Nanobody variants against a DUF3303 protein

The target is a DUF3303 domain-containing protein from a Nitrososphaeria archaeon. Its site is a stretch of beta strands bearing tryptophans and tyrosines, bordered by lysines and by an acidic loop and helix.

Target sequence: MSSEIFEKRFLIWGLVIDQPNIIEKIAGTVRRSPKLFQLARLYYSSTGEDGKALFYVEIKSNEKNAQRLATIYENYVEVLKVWWKELDREEIYSSLRR

Starting nanobody sequence: EVQLVESGGGLVQPGGSLRLSCAASGFNFSTQVYSWVRQAPGKGLEWVAVIQLNGKNTDYVDSVKGRFTISRDNAKKSLYLQMNSLRAEDTAVYYCARVLAPFYDSMFSFSVRGQGTLVTVSS

The two are predicted to dock like this:
């Protein structure tokens, strides 16, 4: 049961207002729930425009928990847009080489 | 692996409508983000629209907002683009694309694998 939680990889990504503590919120949501998510990759990058940034969170988990994480992020006032998807093997290998 | 087949293109007069379809086969359609992209004659690929897994979160290039509607049917593994109020500048080969894990300076990265479907808007 619990080992099946981490069988798949997901990417959650989006656009945020680049205010203090947003990185802590993004990372902390994943790290405080290690039974639901294994963090594989985290990127945060300024867009160069008007105090906004892109974030990318890659996790090992299942579809239900990935959807929940995306929903939690959408509810943060700093978060403007959130997208999420399952990663296939080709994407996982490509991601690792970046 | 995912295979994508576009259809529904044709010749239409300005102000007309077309509905494009994209049939997907292979891996996990319902857990992927999909997009329509287009290529006008002699130009590069232009992103047109994108749609989330649940069909509700969508976005469009400004030039088509209010005229085009992207939709999906996860049970039929199909993606659609309803194009209304067509203009000559909409003339292009239209491709459906799977959104790949984006490189960190971008919002979207696309995998275009189909032959596309030609839309010609002309008097």

All structures and outcomes here are computed predictions, untested by experiment. Numbering runs sequentially along each chain and follows no antibody scheme. Each mutant is built on and compared with the template, the best design so far, which changes only where stated.

Phe27Ile shrinks a CDR1 ring that rests against the target's Glu86 and Asp88. Its predicted effect on binding is a wash. Isoleucine makes no lasting contact, suggesting that the ring contributes little at this acidic edge.

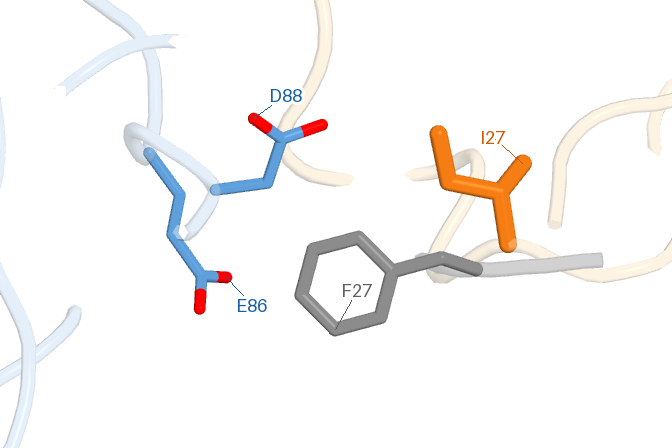
Phe27Ile beside target Glu86 and Asp88, with the old side chain gray, the new one orange and target residues blue. The close-ups each come from a single predicted structure, whose polar contacts are dashed; the description keeps to bonds found in a majority of the models.

Asn57Val+Val99Asn changes CDR2 and CDR3 together. Asn57 hydrogen-bonds to the backbone of target Val82 and touches Trp83, while Val99 lies against target Trp13. Predicted binding is greatly diminished, and no reliable pose emerges. Losing a hydrogen bond or putting a polar amide against a tryptophan could each be responsible.

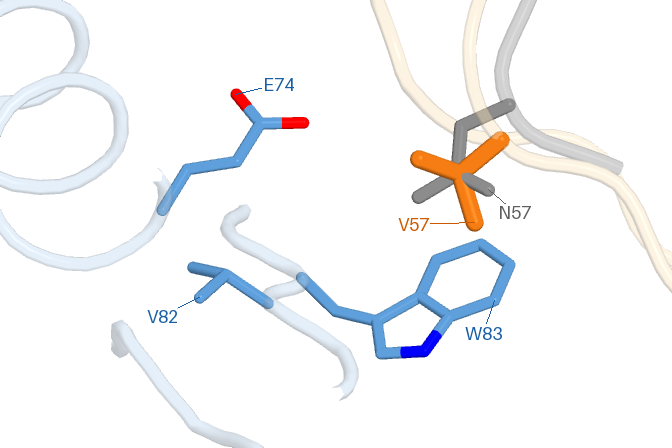
Asn57Val near target Glu74, Val82 and Trp83.

Phe103Arg+Phe108Gln replaces two CDR3 rings, the first touching target Arg98 and the second target Trp13 and Trp83. The nanobody is now expected to bind far less readily. Its placement is uncertain, but repulsion between arginines and lost aromatic packing are both plausible causes.

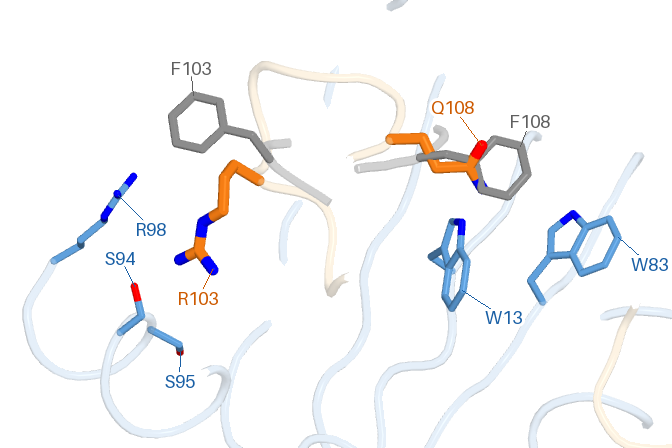
Phe103Arg+Phe108Gln with target Trp13, Trp83 and Arg98.

Leu100Trp enlarges a CDR3 residue that leans on target Glu91. Versus the template, this variant is predicted to be the weaker binder. Tryptophan also reaches target Ser94 and Ser95, and some contacts form elsewhere, but binder Ala101 and Asp105 lose their hydrogen bonds to target Glu91 and Ser45. The added bulk may displace the loop.

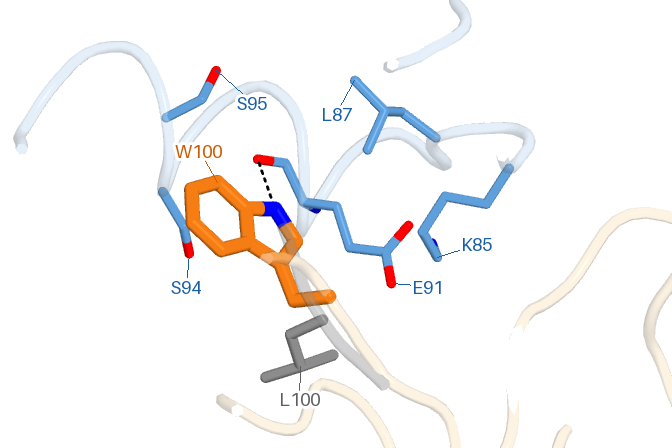
Leu100Trp with target Glu91, Ser94 and Ser95.

Asn28Tyr+Met107Phe alters an asparagine that grazes target Glu86 and a methionine lying against target Trp13, Gly14 and Trp83. The complex is predicted to form about as readily. Tyr28 meets target Glu86 and Asp88, as binder Phe27 loses the latter. Phe107 keeps methionine's contacts and adds target Leu54 and Lys81. Touching more residues need not bring a benefit.

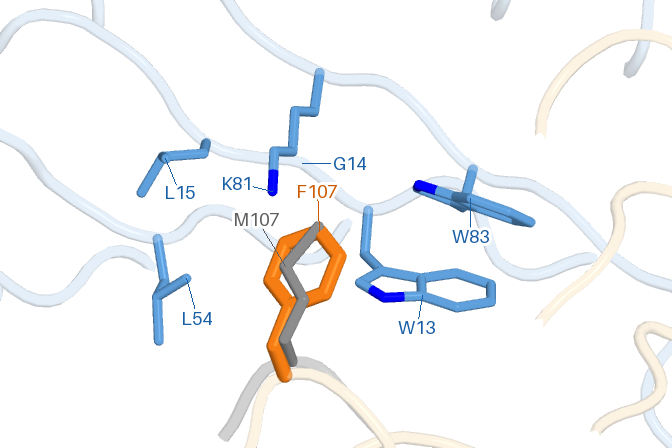
Met107Phe among target Trp13, Gly14, Leu54, Lys81 and Trp83.

Pro102Ala+Tyr104His trims two CDR3 residues, a proline touching target Leu11, Trp13 and Tyr56 and a tyrosine touching target Tyr43 and Tyr56. The modelled result is a wash. Both replacements only skim the surface, but binder Phe103 now meets those two target tyrosines and may compensate.

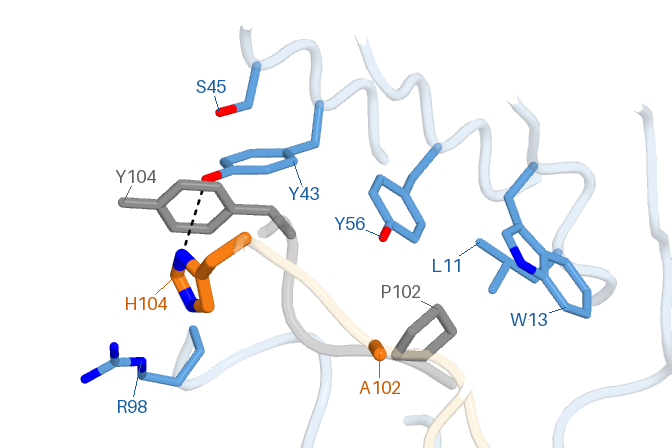
Pro102Ala+Tyr104His with target Leu11, Trp13, Tyr43 and Tyr56.

Tyr34Met+Phe103Asn changes a CDR1 tyrosine with no lasting target contact and the ring beside target Arg98. Predicted binding is enhanced, and this mutant becomes the template. Neither new residue holds the target. Elsewhere, binder Val33 gains target Trp13 and binder Met107 gains target Leu54. The binder's own Arg98 loses both a repulsive approach to target Lys85 and a salt bridge to Glu91. The benefit appears indirect and cannot be assigned to either edit.

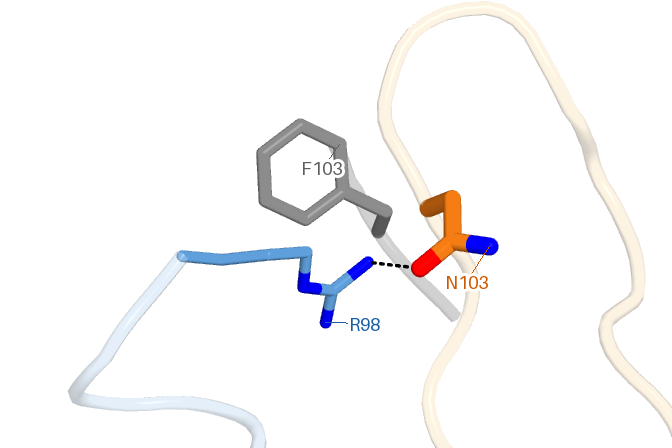
Phe103Asn beside target Arg98.

Gln52Met replaces a CDR2 amide that lies against target Trp83. The nanobody is expected to bind far less readily, and it finds no dependable pose. Methionine is similar in length, so the amide's polarity may matter, though the contacts do not show how.

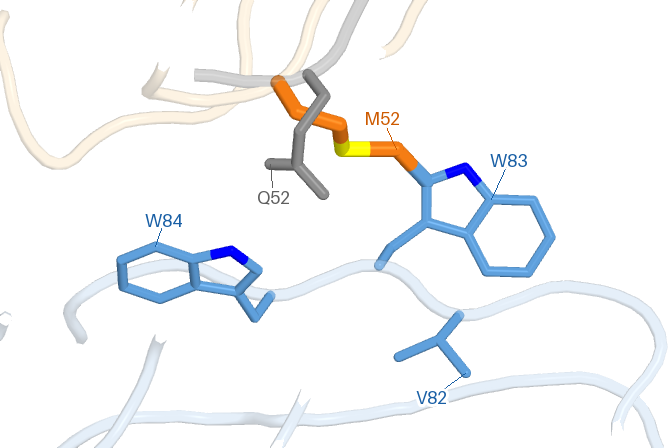
Gln52Met with target Val82, Trp83 and Trp84.

Leu100Val shortens the side chain resting on target Glu91. This variant is predicted to be the stronger binder and becomes the template. Valine only brushes target Lys85 and Glu91, while a hydrogen bond seen in the starting design, from the binder's Tyr104 backbone to target Tyr56, returns. Taken with the tryptophan result, this suggests that less bulk here lets CDR3 settle better.

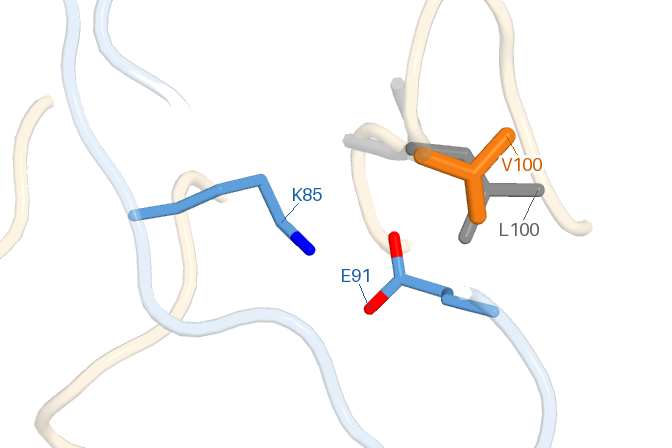
Leu100Val beside target Lys85 and Glu91.

Leu53Tyr puts a ring where a CDR2 leucine meets target Trp84 and Lys85. The complex is predicted to form far less readily. Tyrosine keeps Trp84 and hydrogen-bonds to target Gln67, but gives up Lys85, and binder Tyr104 loses its backbone bond. The new hydrogen bond apparently cannot pay for a poorer fit.

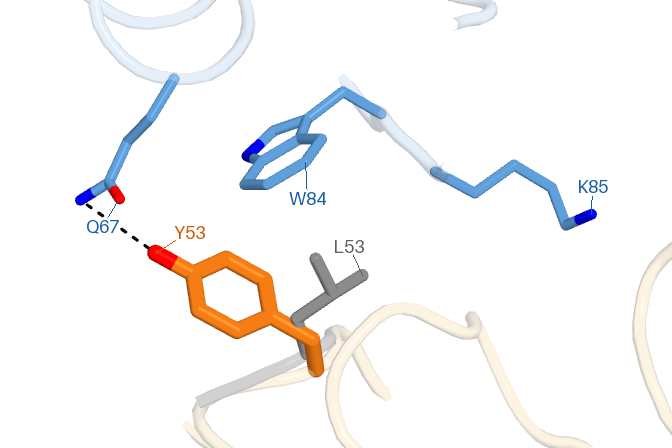
Leu53Tyr with target Gln67, Trp84 and Lys85.

Ile51Leu shifts the branch point of a CDR2 residue that scarcely reaches target Trp83. The prediction is an impairment. Leucine is equally peripheral, while binder Met107 loses contact with target Leu15 and binder Arg113 gains a salt bridge to target Glu90. These changes offer no clear explanation, though isoleucine may support the nanobody's own fold.

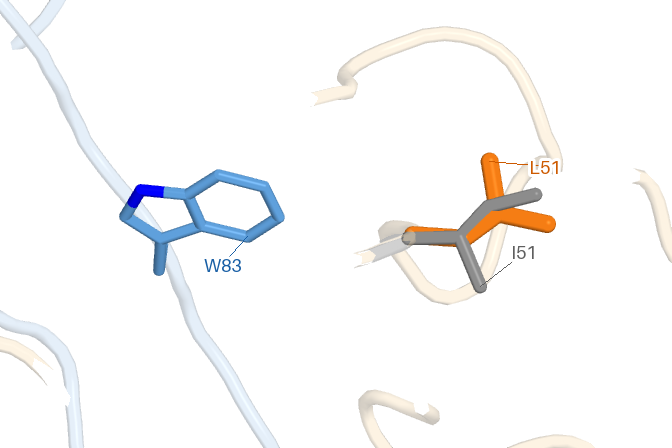
Ile51Leu near target Trp83.

Thr31Asn changes a CDR1 residue hydrogen-bonded to target Glu86, in part backbone to backbone. Modelled binding is diminished. Asparagine merely grazes target Lys85 and Glu86, and binder Tyr104 also loses its backbone bond. The short, branched threonine probably positions the two chains for pairing.

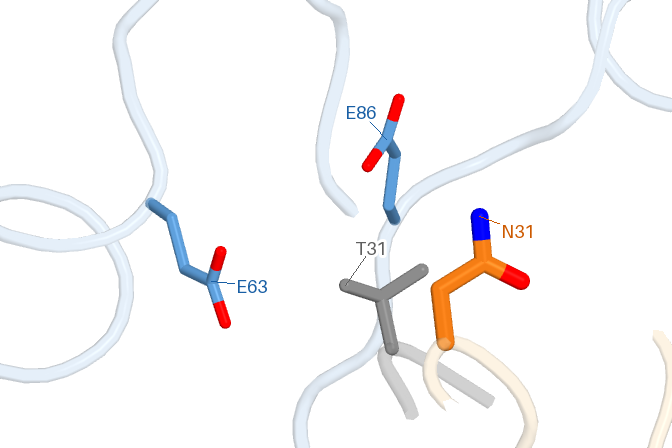
Thr31Asn with target Glu63 and Glu86.

Asn28His edits the residue at the fringe of target Glu86. The nanobody is expected to bind much as before. Histidine finds no steady partner, consistent with a tolerant position. Binder Tyr104 loses its backbone bond here too, so that bond alone is unlikely to decide an outcome.

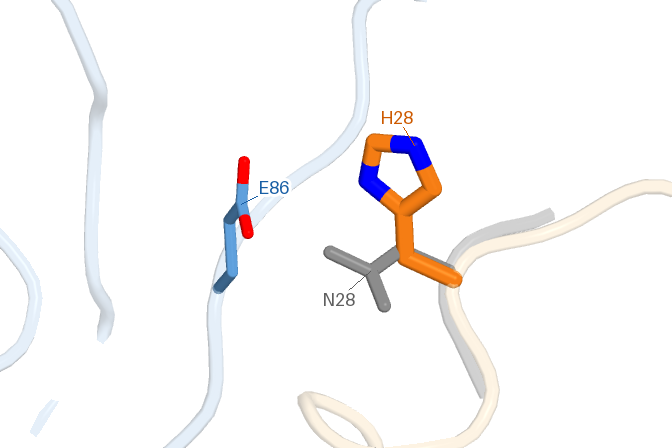
Asn28His near target Glu86.

Phe108Tyr adds a hydroxyl to the ring touching target Trp13 and Trp83. Versus the template, it is predicted to be an equally good binder. Tyrosine stays against Trp83 and hydrogen-bonds to it but loses Trp13, perhaps an even trade.

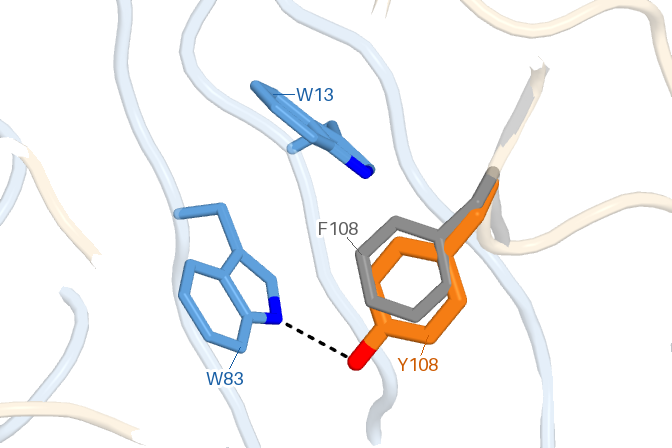
Phe108Tyr with target Trp13 and Trp83.

Val99Gln puts a longer, polar side chain where valine meets target Trp13. The complex is expected to form far less readily. Glutamine still touches Trp13 and adds packing and a backbone hydrogen bond with target Lys85, but binder Met107 loses target Leu15 and binder Tyr104 its backbone bond. Burying an amide probably costs more than it returns, which would also fit the earlier mutant containing Val99Asn.

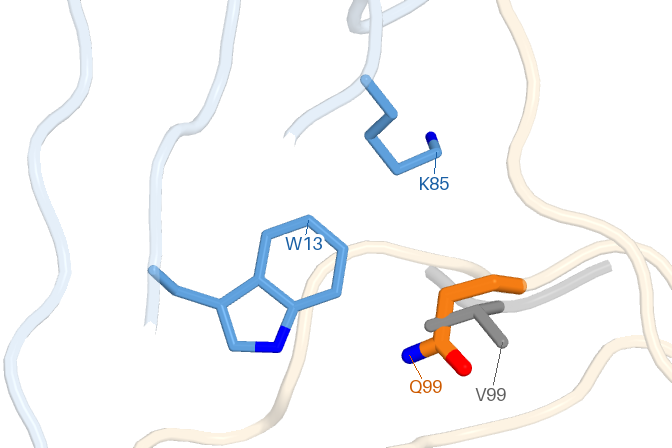
Val99Gln with target Trp13 and Lys85.

Tyr104Leu removes the ring lying against target Tyr43 and Tyr56. The computed effect is a wash. Leucine touches both without the backbone bond, suggesting that a sizeable aliphatic group can cover this patch too.

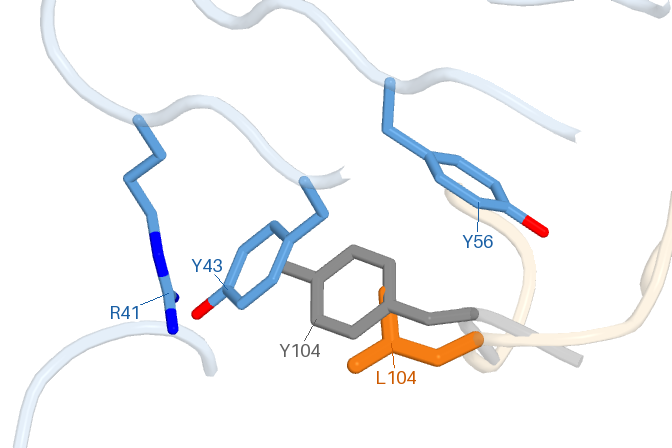
Tyr104Leu with target Arg41, Tyr43 and Tyr56.

Pro102Tyr replaces the proline that now contacts target Trp13 and Tyr56. Predicted binding is enhanced, and the edit joins the template. Tyrosine lies along the target helix at Glu90, Glu91 and Ser94, hydrogen-bonds to Glu90 and makes a backbone hydrogen bond with target Arg98. Binder Tyr104 trades its backbone bond for contact with target Leu11 and a hydrogen bond to Glu58. The gain likely reflects a rearranged loop in which both tyrosines find acidic partners.

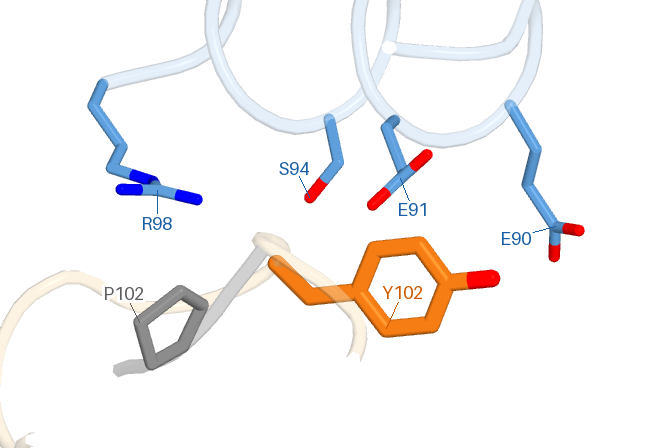
Pro102Tyr, with the old binder laid onto the new pose, beside target Glu90, Glu91, Ser94 and Arg98.

Tyr104Pro replaces the ring now spanning target Leu11, Tyr43, Tyr56 and Glu58. The nanobody is expected to bind far less readily. Proline retains only Tyr56, and binder Tyr102 no longer rests against target Glu90. Proline probably covers too little surface and constrains the loop's backbone.

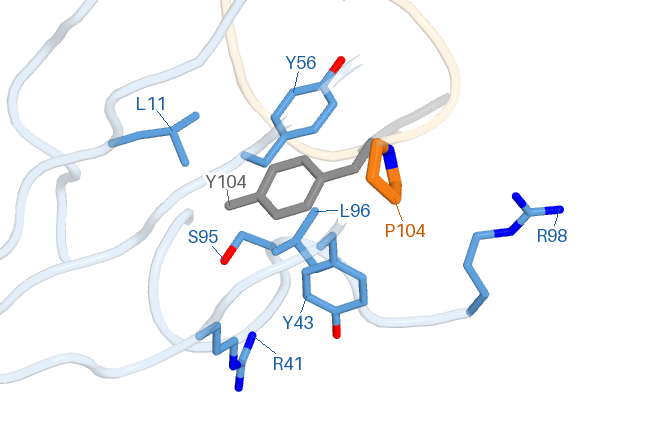
Tyr104Pro with target Leu11, Tyr43 and Tyr56.

Gln32Ile+Leu53Tyr changes a glutamine hydrogen-bonded to target Lys85 and the Glu86 backbone, along with the leucine on target Trp84 and Lys85. This variant is predicted to be much the weaker binder, with no trustworthy pose. Isoleucine's side chain cannot make hydrogen bonds, but Leu53Tyr is very costly alone, so the share due to Gln32Ile is unknown.

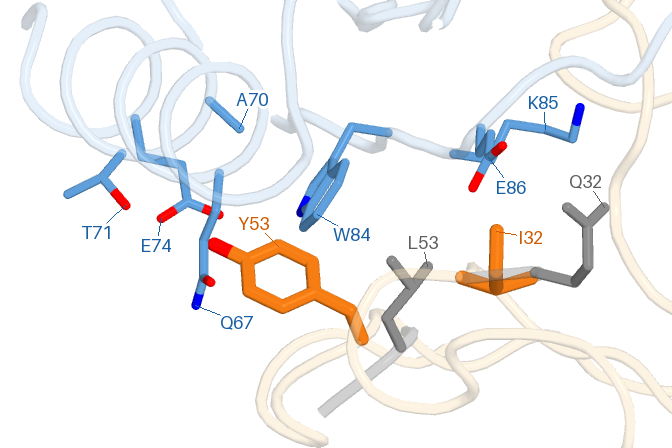
Gln32Ile+Leu53Tyr with target Gln67, Trp84, Lys85 and Glu86.

The best design overall carries Tyr34Met+Leu100Val+Pro102Tyr+Phe103Asn. It is predicted to bind far better than the starting nanobody, through a confidently modelled interface.

Final sequence: EVQLVESGGGLVQPGGSLRLSCAASGFNFSTQVMSWVRQAPGKGLEWVAVIQLNGKNTDYVDSVKGRFTISRDNAKKSLYLQMNSLRAEDTAVYYCARVVAYNYDSMFSFSVRGQGTLVTVSS

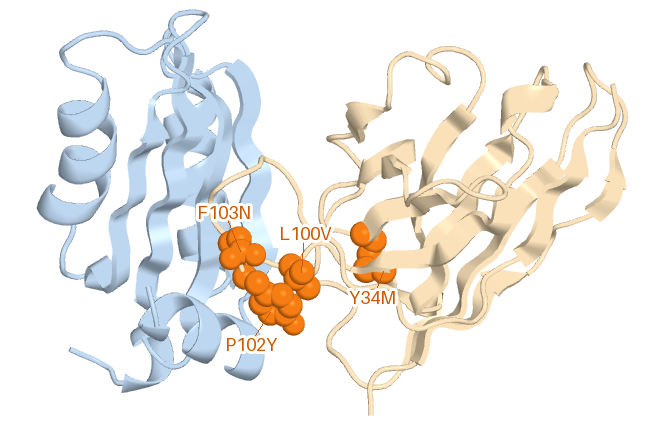
The whole final complex, with the target pale blue, the binder pale orange and side chains that differ from the start as orange spheres.

The predictions favor a binder that covers the target's Trp13 and Trp83 with mostly nonpolar side chains: valines at 33, 50 and 99 and an aromatic ring at 108, with Met107 alongside. Around this core they favor keeping the binder's Gln52, Ile51 and Leu53, as well as Thr31 for its bonds to target Glu86. Binder Gln32 and Asn57 add hydrogen bonds, and binder Asp59 and Arg98 pair with target Lys81 and Asp88, although no mutant isolates their worth.

In CDR3, the predictions favor a compact valine at 100, a tyrosine at 102 reaching the acidic helix, and a substantial side chain at 104 over target Tyr43 and Tyr56. Asn103 is supported only together with Met34 in CDR1, while binder positions 27 and 28 appear tolerant. The changes to avoid are an amide at 99, a bulky ring at 53 or 100, methionine at 52 and proline at 104, even where such an edit adds contacts of its own.